# Side-chain recognition between a minibinder and RecX

The target was the regulatory protein RecX from an Omnitrophica bacterium.

Target sequence: MSAKTEQLDPLVRAKTIVFRMLNIRPRSEQEIRDRLRLKNLSAGDVDRTVQYFKELELVNDREFARQWISSRLRKPLGPHRIRLELRRKGIAEDLIETELPAQLSTCPEIDTIKELICRREHRYEDLAPDKRRRRLMDYLQRRGFSLPQIIKAMNDHDC

Starting minibinder: MSLEKMSDMGLIIASALFKRFLRKAGGKFTKESIRDAVEDLDRNFGGDPQLMLRNILQSLAEQSEDPEIREKASEAFEIYKEVFENQ

This is the structural model for those sequences.
């Protein structure tokens, strides 16, 4: 934060901060509120600033969630990790449970798991079968895929 | 923002501000509404509000994917130049 920004009207300072944040990437409402609170802006100034950017349609948690989910599914990451990330961003539970299933309907979790198994299993060719299975399960769980779906996918693609 | 190409995020922000100014102008820019847009930027942001508006209008006229925004930003940019850059 520059010394010039610190001496401005608190609302101008707040809007400048958020403008810079949005130039880097989309932000959730909670991310913006948390940053402004760390900069010691009053609750009233935080609320007015958030409202300003919502009126511009530059802060929109539904659109943030859609973009976040789309990006994470392409990594890919599993639904458990995506839900956790969205919760940490302050996205409402009803938005998560509306938007994530909508995108999963066109990209089923089990199909993603099967693709990852196919791409990844050669890394474990030198391991005993039990060790290979565990390494693959650990990898898939760390990426946020559900254990029932992992087991189902592994049973369907038994080596 | 520089006179070079604006980033994708910069264009989104520029478009949001431009739409706000267009709404306040009643859908059509005049010399008065261009001055009002500079005053709005001055009230809300630090820095050089006249240059900021110039960059918004020029970048949207050149780079916006929305043909209506390109057209209206181009019209607004011509008025901006009359107000601030003509004799």
């Amino acid at each position: 934060m520059s010394a010039k920004t610190e001496q401005l009207d608190p609302l101008v300072r707040a809007k400048t901060i958020v403008f810079r944040m949005l130039n880097i990437r989309p932000r959730s409402e909670q991310e913006i509120r948390d940053r402004l609170r760390l900069k010691n802006l009053s609750a009233g100034d935080v609320d007015r600033t958030v409202q300003y950017f919502k009126e511009l349609e530059l802060v929109n948690d539904r659109e943030f969630a859609r973009q976040w989910i789309s990006s994470r599914l392409r990594k890919p990451l599993g639904p458990h990790r995506i839900r956790l990330e969205l919760r940490r961003k302050g996205i409402a539970e009803d938005l998560i449970e509306t938007e994530l299933p909508a995108q999963l309907s066109t990209c089923p979790e089990i199909d993603t798991i099967k693709e990852l198994i196919c791409r990844r299993e050669h890394r474990y060719e030198d391991l005993a079968p039990d060790k290979r299975r565990r390494r693959l399960m650990d990898y898939l769980q760390r990426r946020g895929f559900s254990l029932p779906q992992i087991i189902k996918a592994m049973n369907d693609h038994d080596c | 923002m520089s006179l070079e190409k604006m980033s994708d995020m910069g264009l989104i922000i520029a478009s949001a501000l431009f739409k706000r100014f267009l709404r306040k102008a009643g859908g059509k820019f005049t010399k008065e509404s261009i001055r009002d847009a500079v005053e709005d930027l001055d009230r809300n942001f630090g820095g050089d509000p006249q240059l900021m508006l110039r960059n918004i209008l020029q970048s949207l006229a050149e780079q916006s994917e929305d043909p209506e925004i390109r057209e209206k930003a181009s019209e607004a940019f011509e008025i901006y130049k009359e107000v601030f850059e003509n004799q």

Nothing was measured experimentally: all structures and binding effects are computational predictions.

## Contacts along the first and second helices

The first design combined the binder substitutions L17->A and N44->V, which made it stick to the target far less tightly in the prediction. In helix 1, L17 had rested against target F19 and L56. In helix 2, N44 had hydrogen-bonded to target K15 and lain against K15 and Y52. Alanine shortens a hydrophobic side chain and valine cannot form that bond, so either could have mattered. The variant had no reliable placement, and the starting design remained the parent sequence.

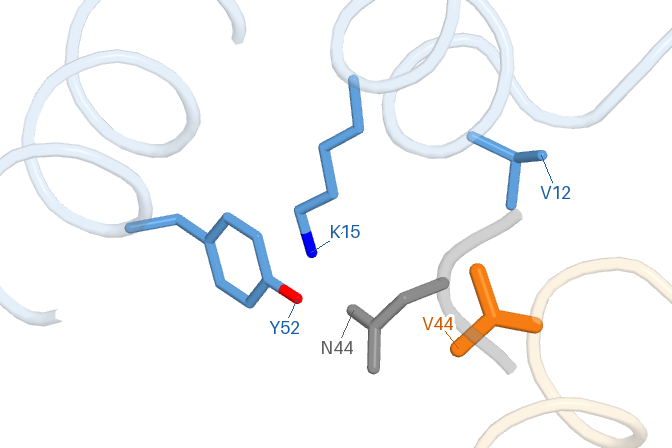
N44->V near target V12, K15 and Y52, laid onto the earlier design's pose, with the old side chain gray, the new one orange and target residues blue. Throughout, dashed lines are the polar contacts of just the one model drawn; a bond that most other predictions lack is treated as absent in the text.

Predicted affinity for the M1->V, R20->L variant went down. M1, at the binder's N-terminus, had made no lasting contact, whereas R20 in helix 1 had leaned on target L56. That made R20 the likelier source of the loss, although the model could not position this variant with certainty.

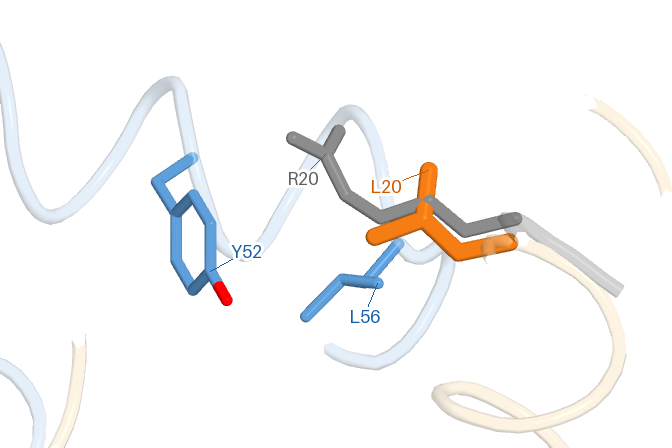
R20->L beside target Y52 and L56.

Introducing A16->Q in helix 1 left predicted binding essentially intact. Glutamine lay against target L58 as alanine had, and the backbone of binder G46 gained a hydrogen bond to target T16. The longer side chain evidently fitted, but it was not carried forward.

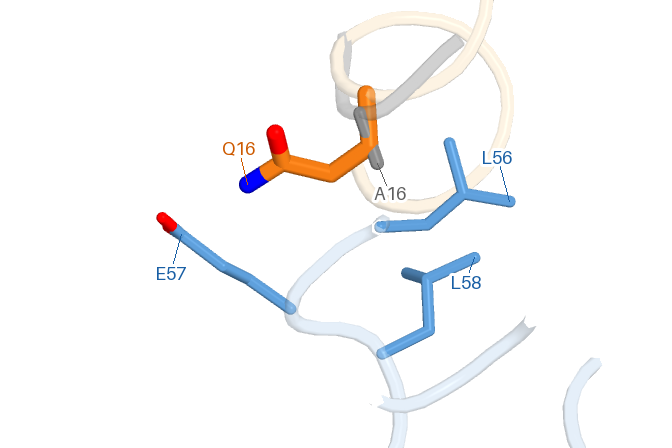
A16->Q with target L56, E57 and L58.

## The start of helix 1 and target residues 22 to 26

Per the model, M9->R together with G10->L greatly boosted affinity. M9 had nestled against target N23, R25 and P26. Arginine kept N23 and P26 and added a hydrogen bond to the backbone of target L22, plausibly because carbonyls near the end of a helix are available to a long donor. L10 only grazed N23, like the glycine before it, but leucine favors helices and may have steadied this one. The credit could not be divided, and both substitutions entered the parent sequence.

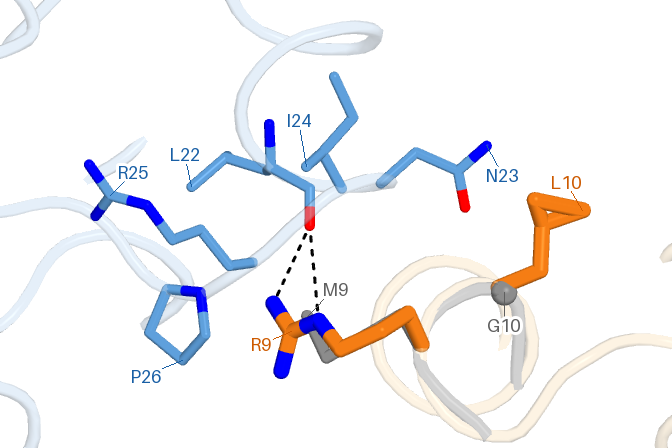
M9->R and G10->L alongside target L22, N23, I24, R25 and P26.

## The middle of helix 1 and the end of helix 2

Put simply, A16->Y with R43->M made the modelled binder hold the target far less tightly. A16 had sat against target L58, while R43 in helix 2 had only brushed target V12. A rigid ring may have crowded the space by L58, but no dependable structure emerged to show this or to clear R43->M.

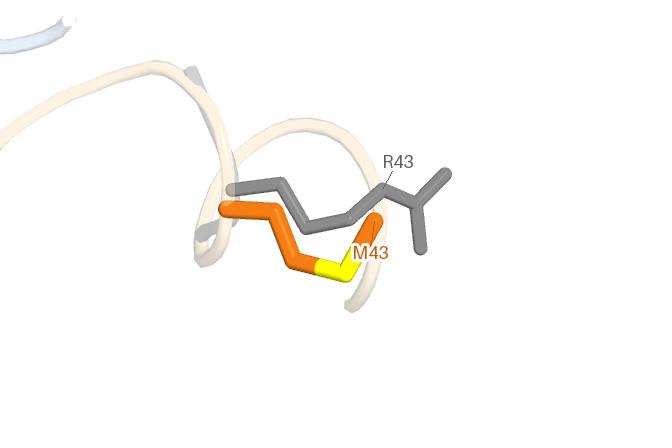
R43->M laid onto the earlier design's pose, with no target residue close enough to be drawn.

Predicted affinity for the L17->Q, R20->I variant fell sharply. Both original side chains, about a helical turn apart, had pressed on target L56. Glutamine brings a polar group to that greasy contact, and isoleucine has less reach than arginine and no charge. Either might have been responsible, since the variant's binding position was left unresolved.

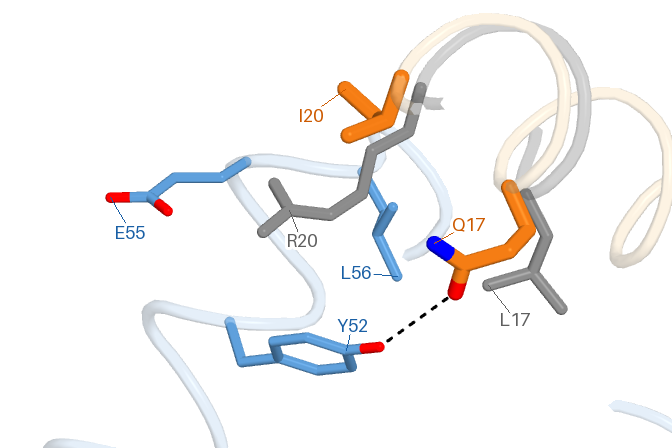
L17->Q and R20->I near target Y52, E55 and L56.

Introducing D42->Y in helix 2 raised predicted binding. Neither aspartate nor tyrosine touched the target consistently, so direct contacts did not explain the gain. The substitution joined the parent sequence, in which binder L10 now lay against target F19.

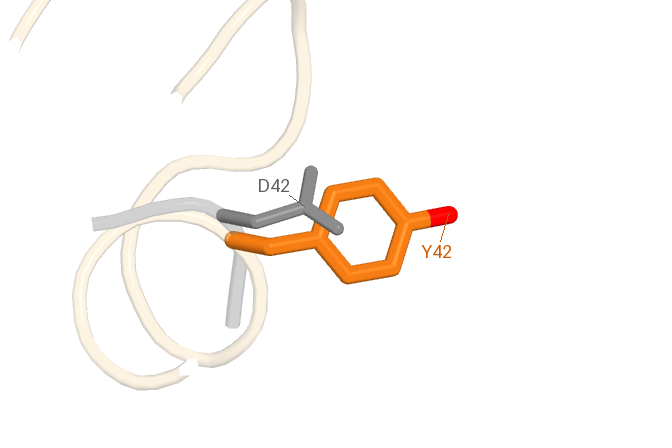
D42->Y, with no target residue near enough to be drawn.

Per the model, G46->R lowered affinity severely. G46, in the loop after helix 2, had just skimmed target V12, whereas R46 formed a backbone hydrogen bond to target T16. That bond did not account for the loss. Glycine allows backbone angles that other residues resist, and the loop may have depended on them.

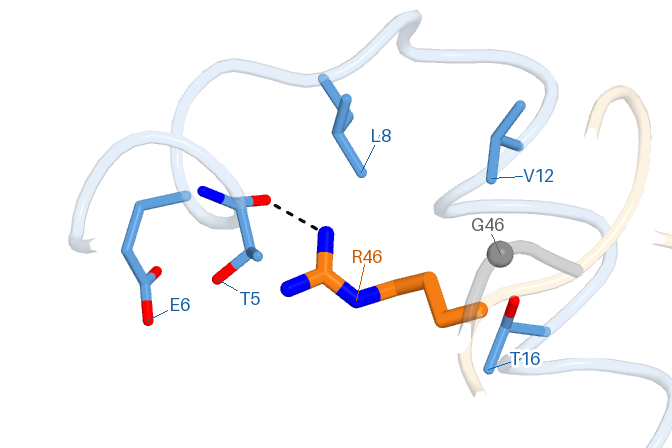
G46->R with target T5, E6, L8, V12 and T16, the old binder laid onto the new pose.

## The hydrophobic patch around target F19 and L58

The pair L10->E and I12->W, both in helix 1, made the binder grip less tightly in the model. L10 had covered part of target F19, but glutamate merely grazed target N23. Tryptophan settled against target L22 and L58, where isoleucine had scarcely reached L58, and binder R9 picked up target R25. Losing hydrophobic cover on F19 may have outweighed these additions, or the tryptophan may itself have been a burden.

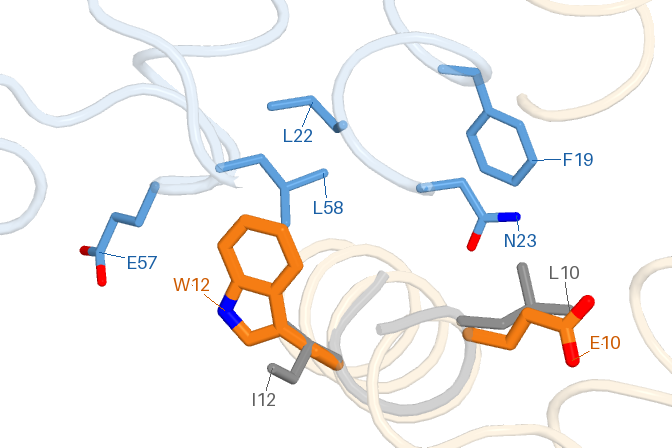
I12->W and L10->E among target F19, L22, N23, E57 and L58.

Predicted affinity for the I13->L, F45->R variant dropped steeply. I13 in helix 1 had spanned target F19, L22, N23 and L58, and leucine retained only N23 and L58. F45 in helix 2 had fitted against target K15, F19, Y52 and F53, and arginine retained only F19. Binder L10 also shifted from F19 to N23, while binder L17 gained F19. Both substitutions thinned the central packing, and the arginine's charge was probably unwelcome between aromatic rings and K15.

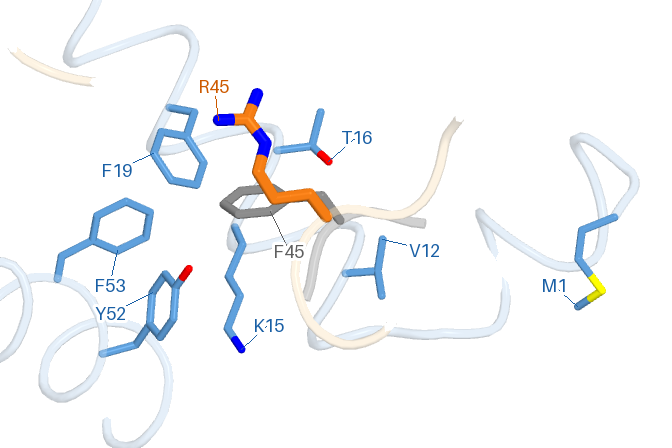
F45->R with target M1, V12, K15, T16, F19, Y52 and F53.

## The edge at target L56 and L58, and supporting helices

Introducing R20->K left computed binding much as it was. Lysine lay on target L56 just as arginine had, probably because both offer a long hydrocarbon stem with a charged tip that can stay in water. The earlier leucine and isoleucine lacked that combination, though neither was tried alone. The parent sequence kept arginine.

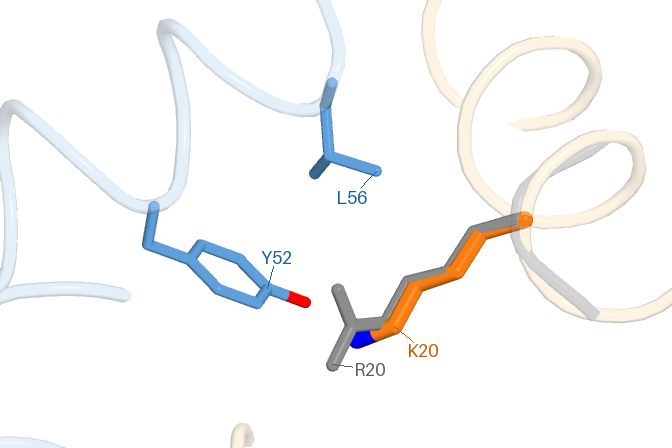
R20->K next to target Y52 and L56.

Per the model, A16->Q with M52->F did not appreciably alter affinity. Glutamine extended the contact at position 16 from target L58 to L56 as well. In helix 3, phenylalanine packed against target F19, which methionine had only brushed. The extra contact brought no evident benefit, and neither substitution was kept.

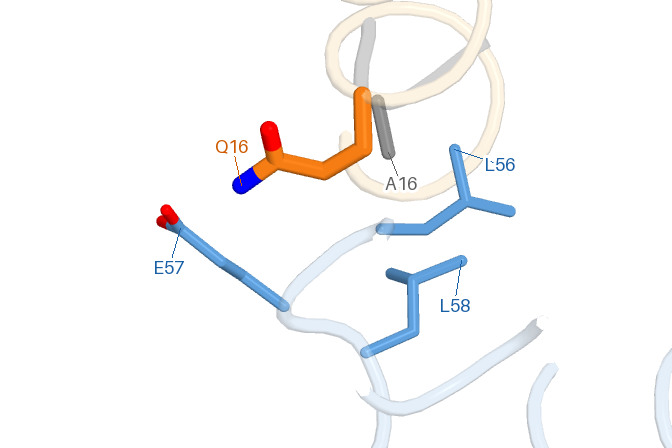
A16->Q against target L56, E57 and L58.

With A76->G, the binder was predicted to stick about as well as before. This helix 4 position made no persistent target contact as either residue, and any loosening of the helix by glycine did not show in the outcome. Alanine was retained.

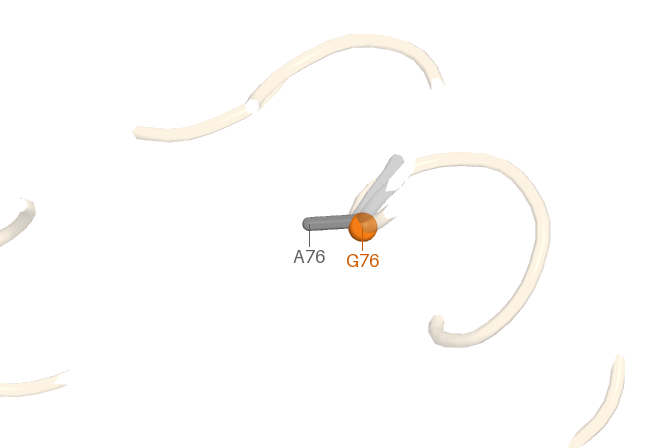
A76->G, with no target residue within drawing range.

Predicted affinity for the A16->L variant went down dramatically. Alanine had fitted against target L58, but with leucine the model found no trustworthy arrangement of the complex. Since glutamine had been tolerated, size alone was an unlikely cause. Leucine, and perhaps the earlier tyrosine, may have carried too much bulk close to the helix, where a slimmer, flexible glutamine could bend toward solvent.

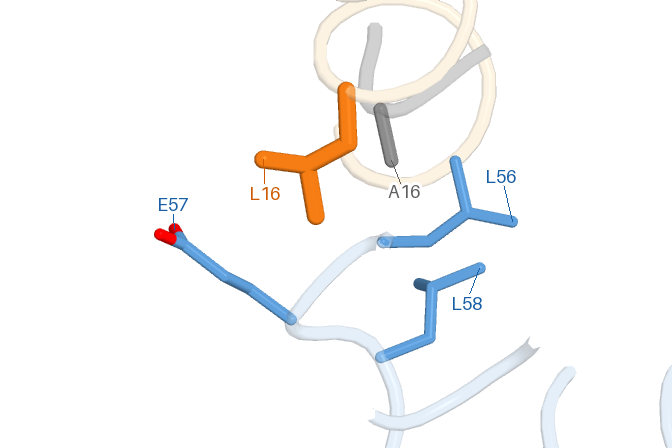
A16->L facing target L56, E57 and L58.

## The aromatic cluster and the interface margins

Introducing F45->N reduced predicted binding. Where phenylalanine had packed against target K15, F19, Y52 and F53, asparagine made only glancing contact with V12, T16, F19 and Y52. Binder L17 again gained F19 as binder L10 lost it. This single substitution showed that position 45 mattered, presumably because a small polar amide could not fill the space of a ring.

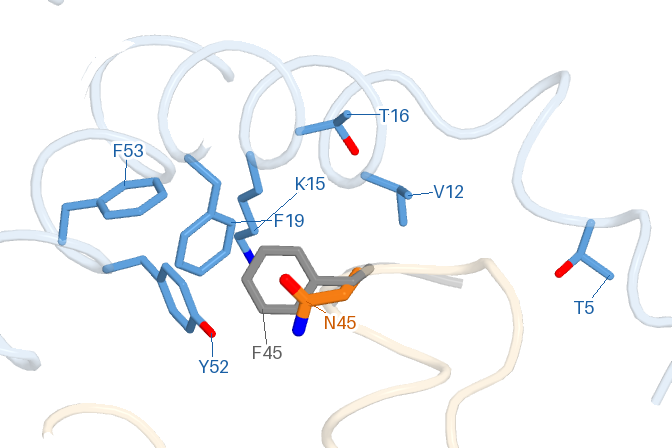
F45->N with target T5, V12, K15, T16, F19, Y52 and F53.

Per the model, I12->R cut affinity drastically. Isoleucine had hardly touched target L58, and arginine only skirted L58 and the acidic E57. Meanwhile, binder R9 lost its hydrogen bond to the target L22 backbone and gained contact with R25, and binder I13 lost target N23. A marginal position thus appeared able to unsettle more important neighbors.

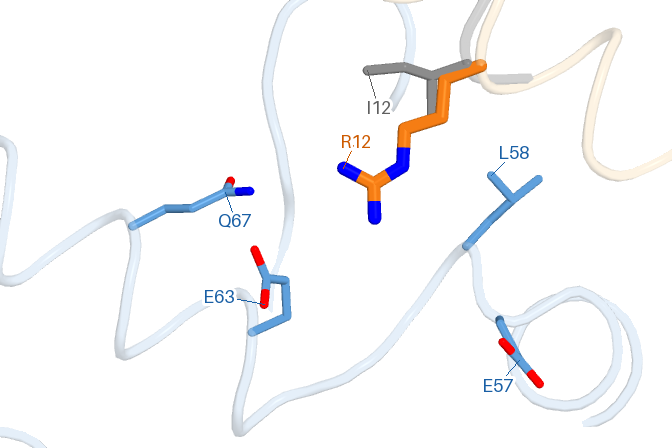
I12->R near target E57, L58, E63 and Q67.

Together, S7->L and N44->S loosened the binder's predicted hold. S7, in the loop before helix 1, had grazed target N23, and leucine made no regular contact. Serine at 44 hydrogen-bonded to target Y52 but gave up asparagine's bond to K15 and its packing on both residues. Binder F45 lost Y52, L10 moved from F19 to N23, and binder M1 met target I24. Serine may have been too short to replace asparagine, although its effect was not isolated.

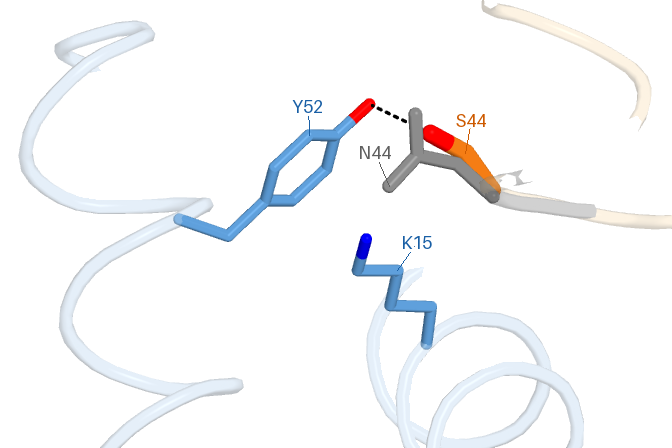
N44->S with target K15 and Y52.

Predicted affinity for the R9->L, I12->W variant declined. Leucine lay against target N23 and I24, forfeiting arginine's contact with P26 and its hydrogen bond to the L22 backbone. Tryptophan again reached target L22 and L58, while binder L10 lost F19. The missing bond was a plausible cause, but tryptophan was common to this design and an earlier weakened one.

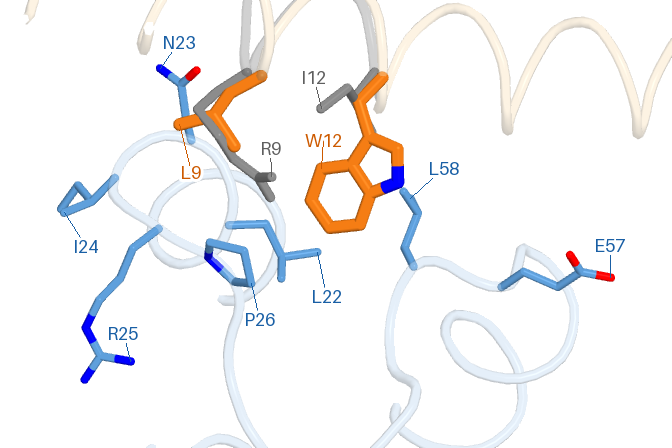
R9->L and I12->W with target L22, N23, I24, R25, P26, E57 and L58.

## What RecX wants from a binder

The best design carried M9->R, G10->L and D42->Y. It was predicted to bind far better than the starting design, with a confidently modelled interface.

Final sequence: MSLEKMSDRLLIIASALFKRFLRKAGGKFTKESIRDAVEDLYRNFGGDPQLMLRNILQSLAEQSEDPEIREKASEAFEIYKEVFENQ

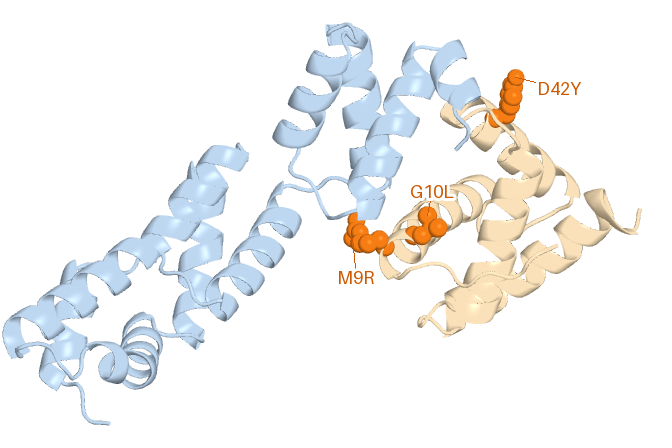
The whole final complex, with the target pale blue, the binder pale orange and side chains that differ from the start as orange spheres.

The predictions favored hydrophobic cover over target F19 and its neighbors, supplied by binder L10, I13 and the ring of F45, with L17 on target L56. Around this core they favored arginine at 9, bonded to the target L22 backbone, and asparagine at 44, bonded to target K15. Support for positions 9, 10, 13, 17 and 44 came from paired substitutions and was less certain. Position 20 suited arginine or lysine, position 16 alanine or glutamine, and position 42 tyrosine, despite its lack of steady contact.

The predictions argued against polar or charged residues in the core, leucine and possibly tyrosine at 16, arginine and possibly tryptophan at 12, and arginine in place of G46. Added contacts alone did not ensure better predicted binding, particularly when the packing on F19 or the existing hydrogen bonds were disturbed.